The target is a calponin-homology (CH) domain-containing protein from Pancrustacea, possibly a single domain of it.

Target sequence: MCEESWRDCCAWLTRIGLITQEHRANSPTATVKDLAYNLRDGVQICRLLNLIQPNSLDLKDISQKPQMAQFLCLRNIRTFLQVCKNVFELKDTDLFQPSMLFDLSDFGKVLCTLSKLSSCPKAQRSNIP

Starting minibinder: PSLMERIEELLRMMRPHLHNPDIADLYKEVQRLRDMARRGIGLPSVDRKITQMRKDFEIILAN

Predicted complex (target, then binder):
């Protein structure tokens, strides 16, 4: 189910160290929007790539505080997707389109991409506690 | 004002703020859009993007 899938995503993001157990998205009363809003500006998903494999992405190449400026958020998201393809070898069919996250028009596809990323060879080899 | 006039005004407004790397990045994209507009490439798309780039500039500048 979509609700179960997003909580599984939160659990993985907590294990890998992107968010803490005290994060709003891990609250028993949280909804999928709590996760989606945390990811919307592209900053956290870019940080995630370096948690999976160090130096996958130079954070100087993204806007650290895009403040919901559309160009900056979309560029962060496109940078994430390009690294997923080039470093983590996800196929184009595994990737969401930037507007699906920024506009929240299909967060289910975003979750599918994150799920594929969590199971890719580099994520399995890193074995983050 | 024409599309080109709006582009040039936006670039002029951004220029004093290029020490901010986010504004510098917006500036580079507006320059790219100006080049497309000069060539007559994708003018309706360029128009929409310039409108959005101005909104983004105002968001960054307000903070």
């Amino acid at each position: 189910m979509c609700e179960e899938s997003w909580r599984d995503c939160c659990a993985w993001l907590t294990r890998i160290g992107l968010i803490t157990q005290e994060h709003r998205a891990n609250s028993p009363t949280a909804t999928v929007k709590d996760l989606a809003y945390n990811l919307r500006d592209g900053v956290q998903i870019c940080r995630l790539l370096n948690l999976i494999q160090p130096n996958s992405l130079d954070l100087k190449d993204i806007s650290q505080k895009p403040q919901m400026a559309q160009f900056l958020c979309l560029r962060n998201i496109r940078t994430f997707l390009q690294v997923c393809k080039n470093v983590f070898e996800l196929k184009d069919t595994d990737l969401f389109q930037p507007s699906m996250l920024f506009d929240l028009s299909d967060f289910g596809k975003v979750l599918c991409t994150l799920s594929k990323l969590s199971s890719c060879p580099k994520a399995q080899r890193s074995n983050i506690p | 004002p024409s599309l080109m006039e709006r582009i040039e005004e936006l670039l002029r407004m951004m220029r004093p703020h290029l020490h901010n790397p986010d504004i510098a990045d917006l500036y580079k994209e507006v320059q790219r859009l100006r080049d497309m507009a000069r060539r007559g490439i994708g003018l309706p798309s360029v128009d929409r993007k310039i409108t959005q780039m101005r909104k983004d500039f105002e968001i960054i500048l307000a903070n």

All structures and binding effects here are model predictions, and experiments might show something different.

With D22A+K28E, predicted affinity rises. Binder D22, in helix 2, hydrogen-bonds to target S63 and touches L72, whereas the smaller alanine sits against target loop residues P66 and Q67. Its neighbours rearrange: N20 gains a hydrogen bond to target Q67, P21 meets K65, and D25 takes over S63, giving up its salt bridge to R75. Binder I59 loses target Q67. Position 28 has no steady contact either way, so a closer fit around A22 is the likelier explanation, though neither substitution is tested alone. This mutant becomes the current lead.

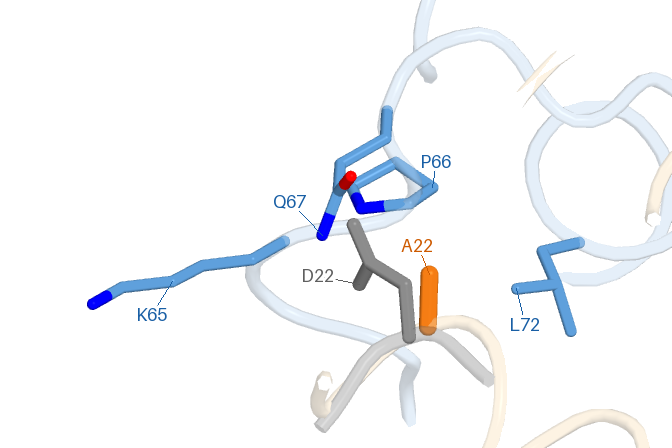
D22A near target K65, P66, Q67 and L72, with the old binder laid onto the new pose; the old side chain is gray, the new one orange and the target blue. In every panel, a dashed line is a polar contact in that particular model; a bond that most other predictions lack is treated as absent in the text.

E29M+D56Q is a far poorer predicted binder. In the lead, E29 on helix 2 lies against target F71 and forms a salt bridge with R75. D56 on helix 3 touches target A69 and Q70 and hydrogen-bonds to the backbone of Q70 and F71. The mutant removes both charges and cannot be placed reliably on the target. Either loss could be responsible.

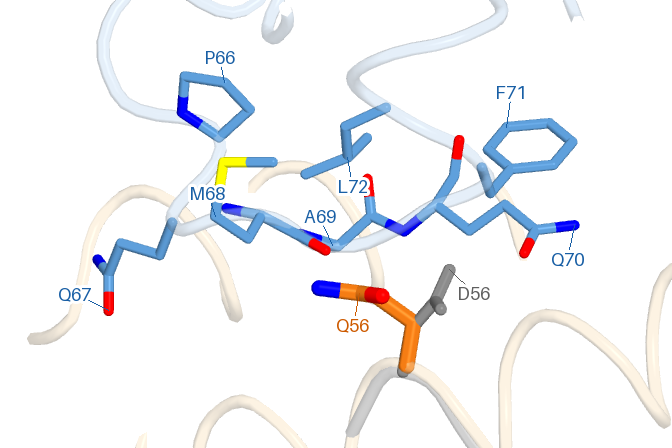
D56Q overlaid on the lead's pose, near target A69, Q70 and F71.

N20F+E29Q brings a large predicted loss, and its binding position is uncertain. Phenylalanine in the binder's loop cannot make the hydrogen bond that N20 offers target Q67. Glutamine keeps roughly the shape of E29 but lacks the charge to pair with target R75. The two effects cannot be separated.

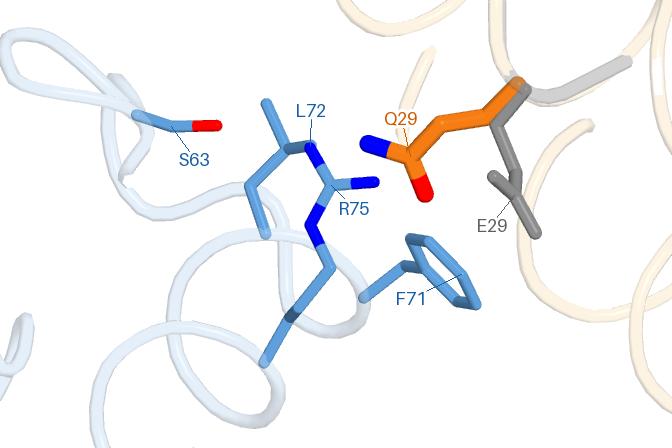
E29Q overlaid on the lead's pose, near target F71, L72 and R75.

Predicted affinity falls with A22D+K49Q. The restored aspartate returns to target S63 and L72, D25 swings back to R75, and binder I60 picks up A69. The contacts of N20 with target Q67 and of P21 with K65 disappear, suggesting that position 22 decides how this end of helix 2 sits. On helix 3, K49 rests against target F71 but glutamine makes no steady contact, which may add to the cost.

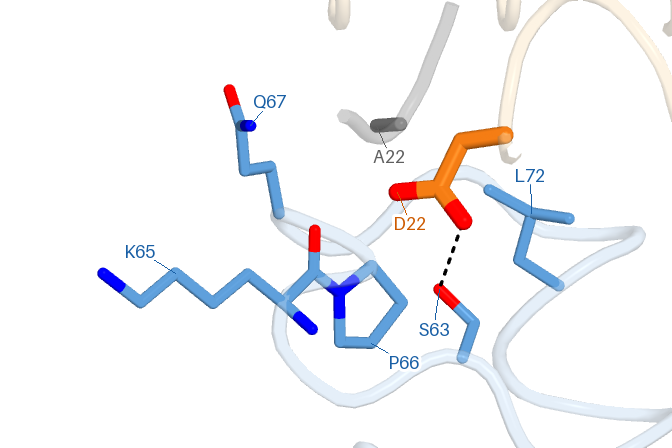
A22D beside target S63, K65, P66, Q67 and L72.

A22R+Q52S+D56S is predicted to be strongly deleterious, leaving no dependable model of the complex. Arginine puts a long side chain where alanine fits against target P66 and Q67. On helix 3, the serines shorten Q52, which hydrogen-bonds to target Q70, and D56, which holds the target backbone. Crowding at one site and lost reach at the others are both plausible.

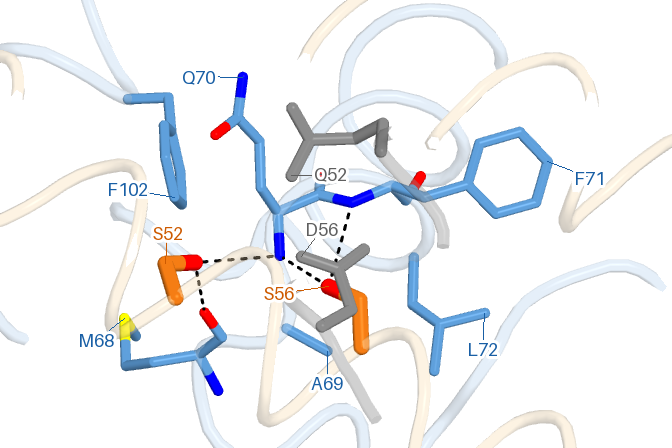
D56S and Q52S near target A69, Q70 and F71.

Q52T yields a predicted gain. Glutamine touches and hydrogen-bonds to target Q70; threonine gives up the hydrogen bond but lies against both Q70 and F71. Its compact, branched side chain probably adds nonpolar surface beside the aromatic ring, which appears to be worth more than the lost bond. Q52T is carried into the current lead.

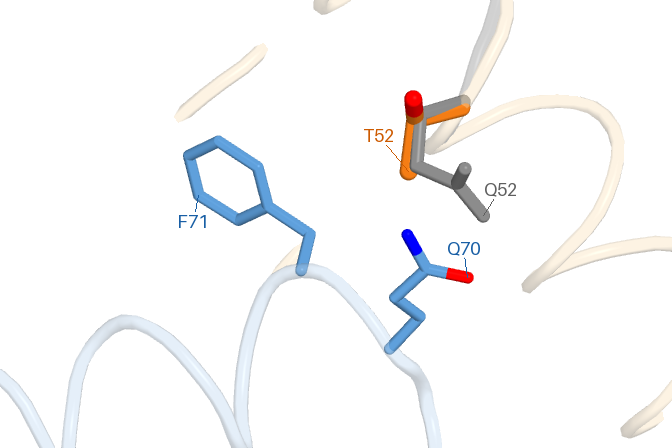
Q52T beside target Q70 and F71.

The modelled interface deteriorates sharply with L26N+T52I, and the binder's placement becomes unreliable. L26 on helix 2 covers target F71 and L72, a hydrophobic pair that asparagine should suit poorly. Isoleucine at 52 keeps threonine's branching but adds bulk and drops the hydroxyl beside target Q70. Either could contribute.

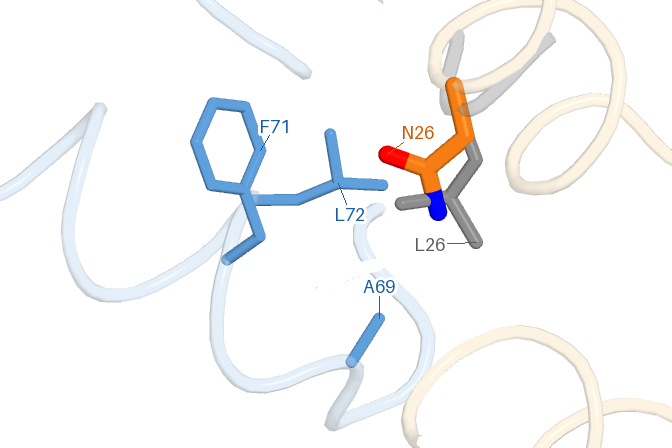
L26N near target A69, F71 and L72.

For N20L+D25V+M53I, predicted affinity falls steeply and no clear binding mode emerges. Leucine and valine cannot reproduce the hydrogen bonds from N20 to target Q67 and from D25 to target S63. Isoleucine also replaces the flexible M53 against target F71 with a stiffer shape. Extra hydrophobicity seems a poor trade for those polar contacts, though the blame cannot be divided.

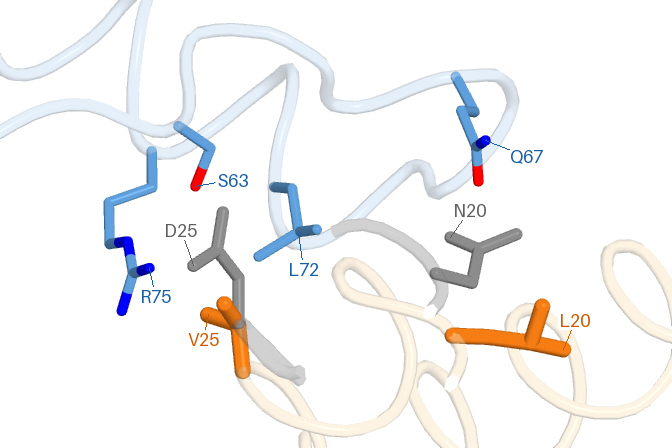
D25V and N20L near target S63, Q67, L72 and R75.

D35E is predicted to be about neutral. This helix 2 position makes no steady contact with the target as either residue, and the charge is preserved, so little effect is expected. The current lead keeps D35.

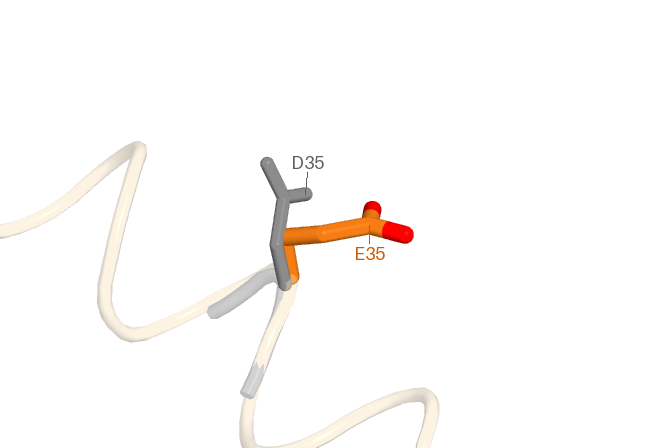
D35E, with no target residue close enough to be drawn.

A22D+K49Q, now on the lead carrying T52, produces a large predicted loss. As before, D22 takes target S63, D25 moves to R75 and I60 meets A69, while N20 and P21 let go of the target loop and Q49 leaves F71. This time the binder's pose also shifts. The pair is unfavorable in both backgrounds, but its two substitutions remain unseparated.

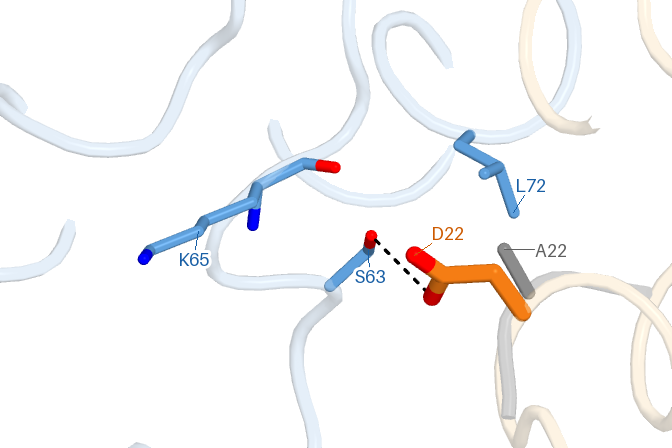
A22D near target S63, K65 and L72, with the old binder laid onto the new pose.

E9A+L26M+I59N is a better predicted binder. Methionine at 26 keeps leucine's contact with target L72 but no longer touches F71. Position 9 on helix 1 and position 59 on helix 3 have no steady target contact before or after. The contacts do not explain the gain, and no one substitution can be credited. All three enter the current lead.

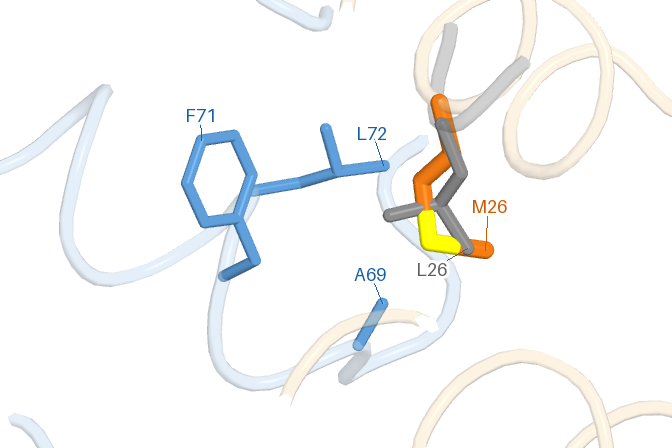
L26M near target A69, F71 and L72.

With D56L, predicted affinity drops sharply, and the complex can no longer be modelled with confidence. Leucine is close to aspartate in size and shape, but its side chain cannot hydrogen-bond to the backbone of target Q70 and F71. Because this substitution is alone, it shows that D56 matters, probably because covering those backbone groups without a polar partner is costly.

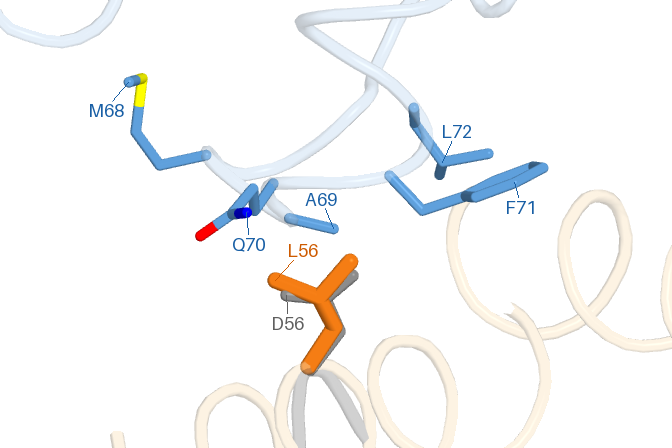
D56L overlaid on the lead's pose, near target A69, Q70 and F71.

K49N+M53Y+D56E causes a major predicted loss, with no trustworthy placement of the binder. All three helix 3 positions engage target F71. Asparagine shortens the reach of K49, tyrosine puts a rigid ring in place of M53, and glutamate moves the carboxylate of D56 one carbon farther out. Keeping the charge at 56 is not enough in this combination.

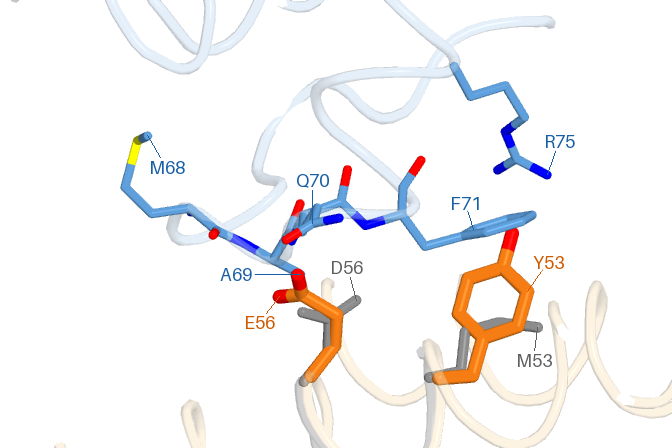
D56E and M53Y overlaid on the lead's pose, near target A69, Q70, F71 and R75.

P21K+E29L+D56S is also predicted to be highly deleterious, and its pose is unresolved. Lysine replaces the proline lying against target K65, bringing like charges together. Leucine at 29 might still cover target F71 but cannot pair with R75, and serine shortens the backbone-binding residue at 56. Any of these could matter.

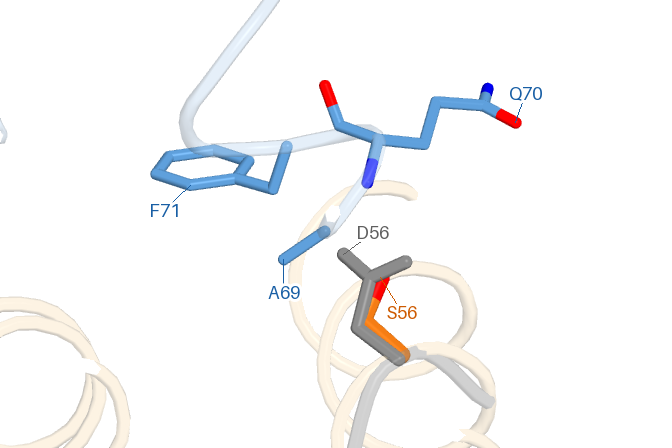
D56S overlaid on the lead's pose, near target A69, Q70 and F71.

D56S alone makes a much poorer predicted binder. Serine still touches target A69 and hydrogen-bonds to the Q70 backbone, but loses the bond to the F71 backbone and the packing against Q70. The damage spreads: binder K49 and T52 leave target F71, and E29 loses its salt bridge to R75, while I60 gains a contact with Q67. Aspartate's carboxylate seems to bridge neighbouring backbone groups in a way a hydroxyl does not, holding the surrounding contacts in register.

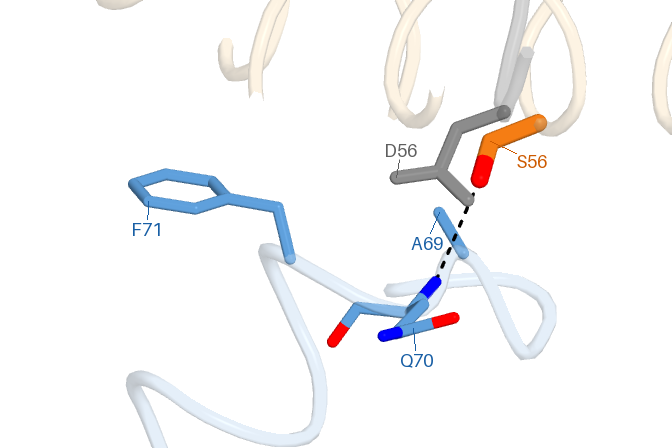
D56S beside target A69, Q70 and F71.

Under D25Q+E29V, the modelled interface deteriorates badly and the docking becomes uncertain. In the lead, D25 hydrogen-bonds to target S63 and touches L72; glutamine is longer and uncharged. Valine is too short to be likely to match E29 against target F71, and cannot form its salt bridge. Removing both acids near target R75 may be the problem.

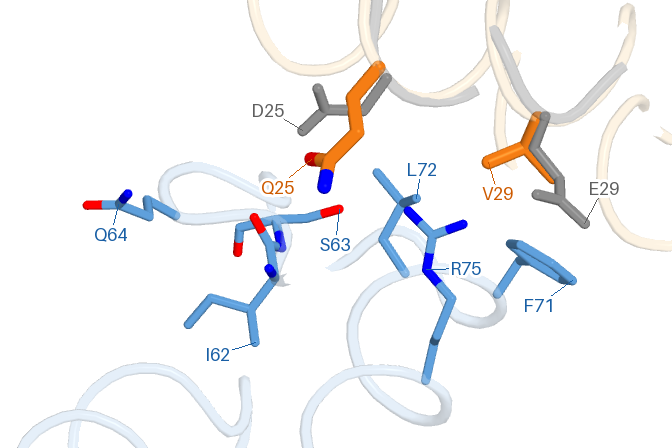
D25Q and E29V overlaid on the lead's pose, near target S63, F71, L72 and R75.

E29P+D56E+I60L gives a steep fall in predicted affinity, without a well-defined complex. Proline removes the partner of target R75 and is likely to distort helix 2, while glutamate may overshoot the target backbone that D56 binds. Binder I60 only grazes target Q67 and A69, so the conservative change to leucine is the least likely cause.

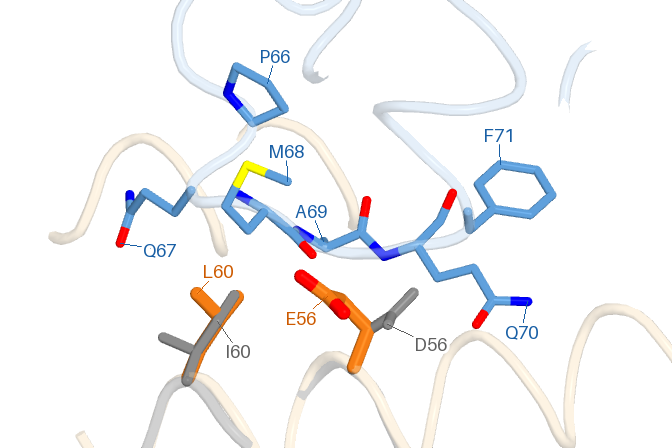
D56E and I60L overlaid on the lead's pose, near target Q67, A69, Q70 and F71.

A large predicted loss follows T52H+I60W, and the binder finds no convincing position. Histidine puts a ring where the small threonine fits against target Q70 and F71, and tryptophan greatly enlarges a residue at the edge of the interface near target Q67 and A69. Either could prop helix 3 away from the target.

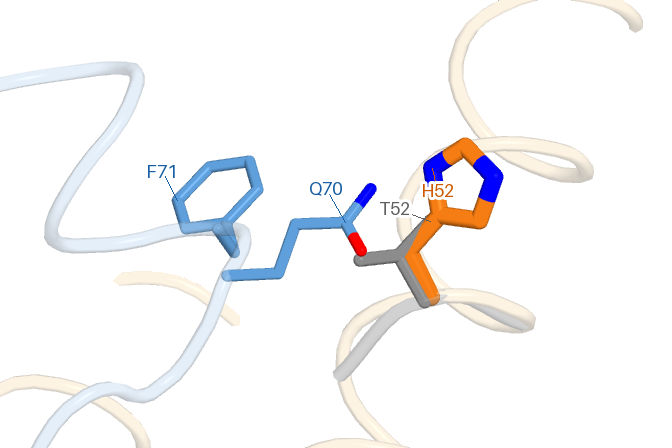
T52H overlaid on the lead's pose, near target Q70 and F71.

D25Q+M26F+D56S is a far weaker predicted binder, with no reliable pose. Glutamine alters the partner of target S63, and phenylalanine replaces the flexible methionine against target L72. Since D56S is already very costly alone, this mutant says little about the other two substitutions.

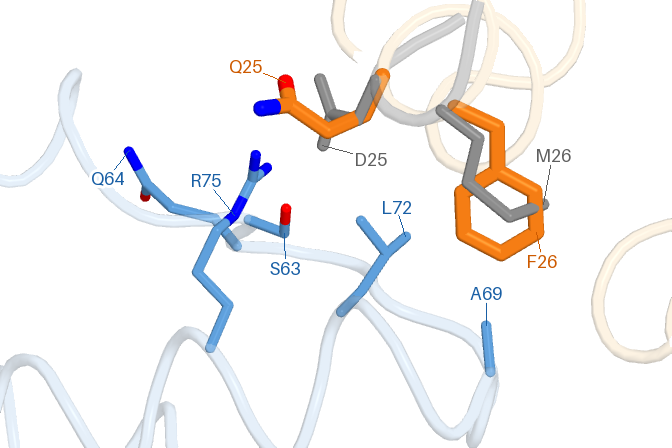
D25Q and M26F overlaid on the lead's pose, near target S63, L72 and R75.

The best design overall carries E9A+D22A+L26M+K28E+Q52T+I59N. It is a far better predicted binder than the start, and its interface is modelled with confidence.

Final sequence: PSLMERIEALLRMMRPHLHNPAIADMYEEVQRLRDMARRGIGLPSVDRKITTMRKDFENILAN

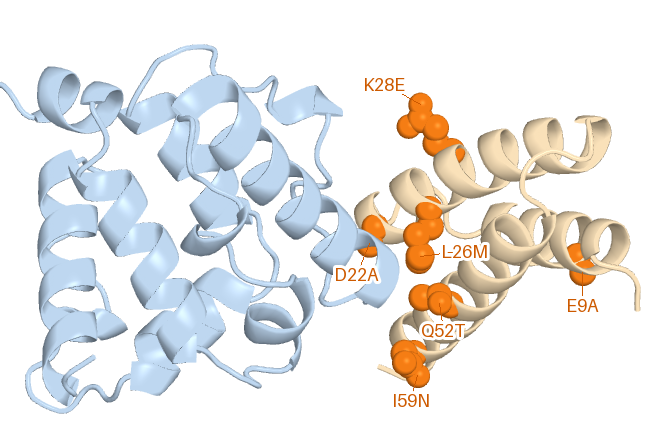
The final complex, with the target pale blue, the binder pale orange and side chains that differ from the start as orange spheres.

The predictions favor a binder that holds the target's backbone at Q70 and F71 while surrounding the F71 ring. Aspartate at binder position 56 is the clearest requirement, since leucine and serine each cause a large predicted loss alone. Around target F71, they favor compact threonine over glutamine at 52, alongside M53 and the long side chain of K49. A flexible hydrophobic residue at 26 covers target L72, and E29 both touches F71 and pairs with R75. Along the target loop, the favored arrangement has a small alanine at 22 against P66 and Q67, P21 against K65, and hydrogen bonds from N20 to Q67 and D25 to S63.

The predictions argue chiefly against replacing D56. They also disfavor removing the acids at 25 and 29, making 20 hydrophobic, putting a charged residue at 22, or adding rings at 52, 53 and 60, although that evidence comes only from combined substitutions. Binder positions 9, 28, 35 and 59 make no steady target contact in the final design and appear the most open to variation.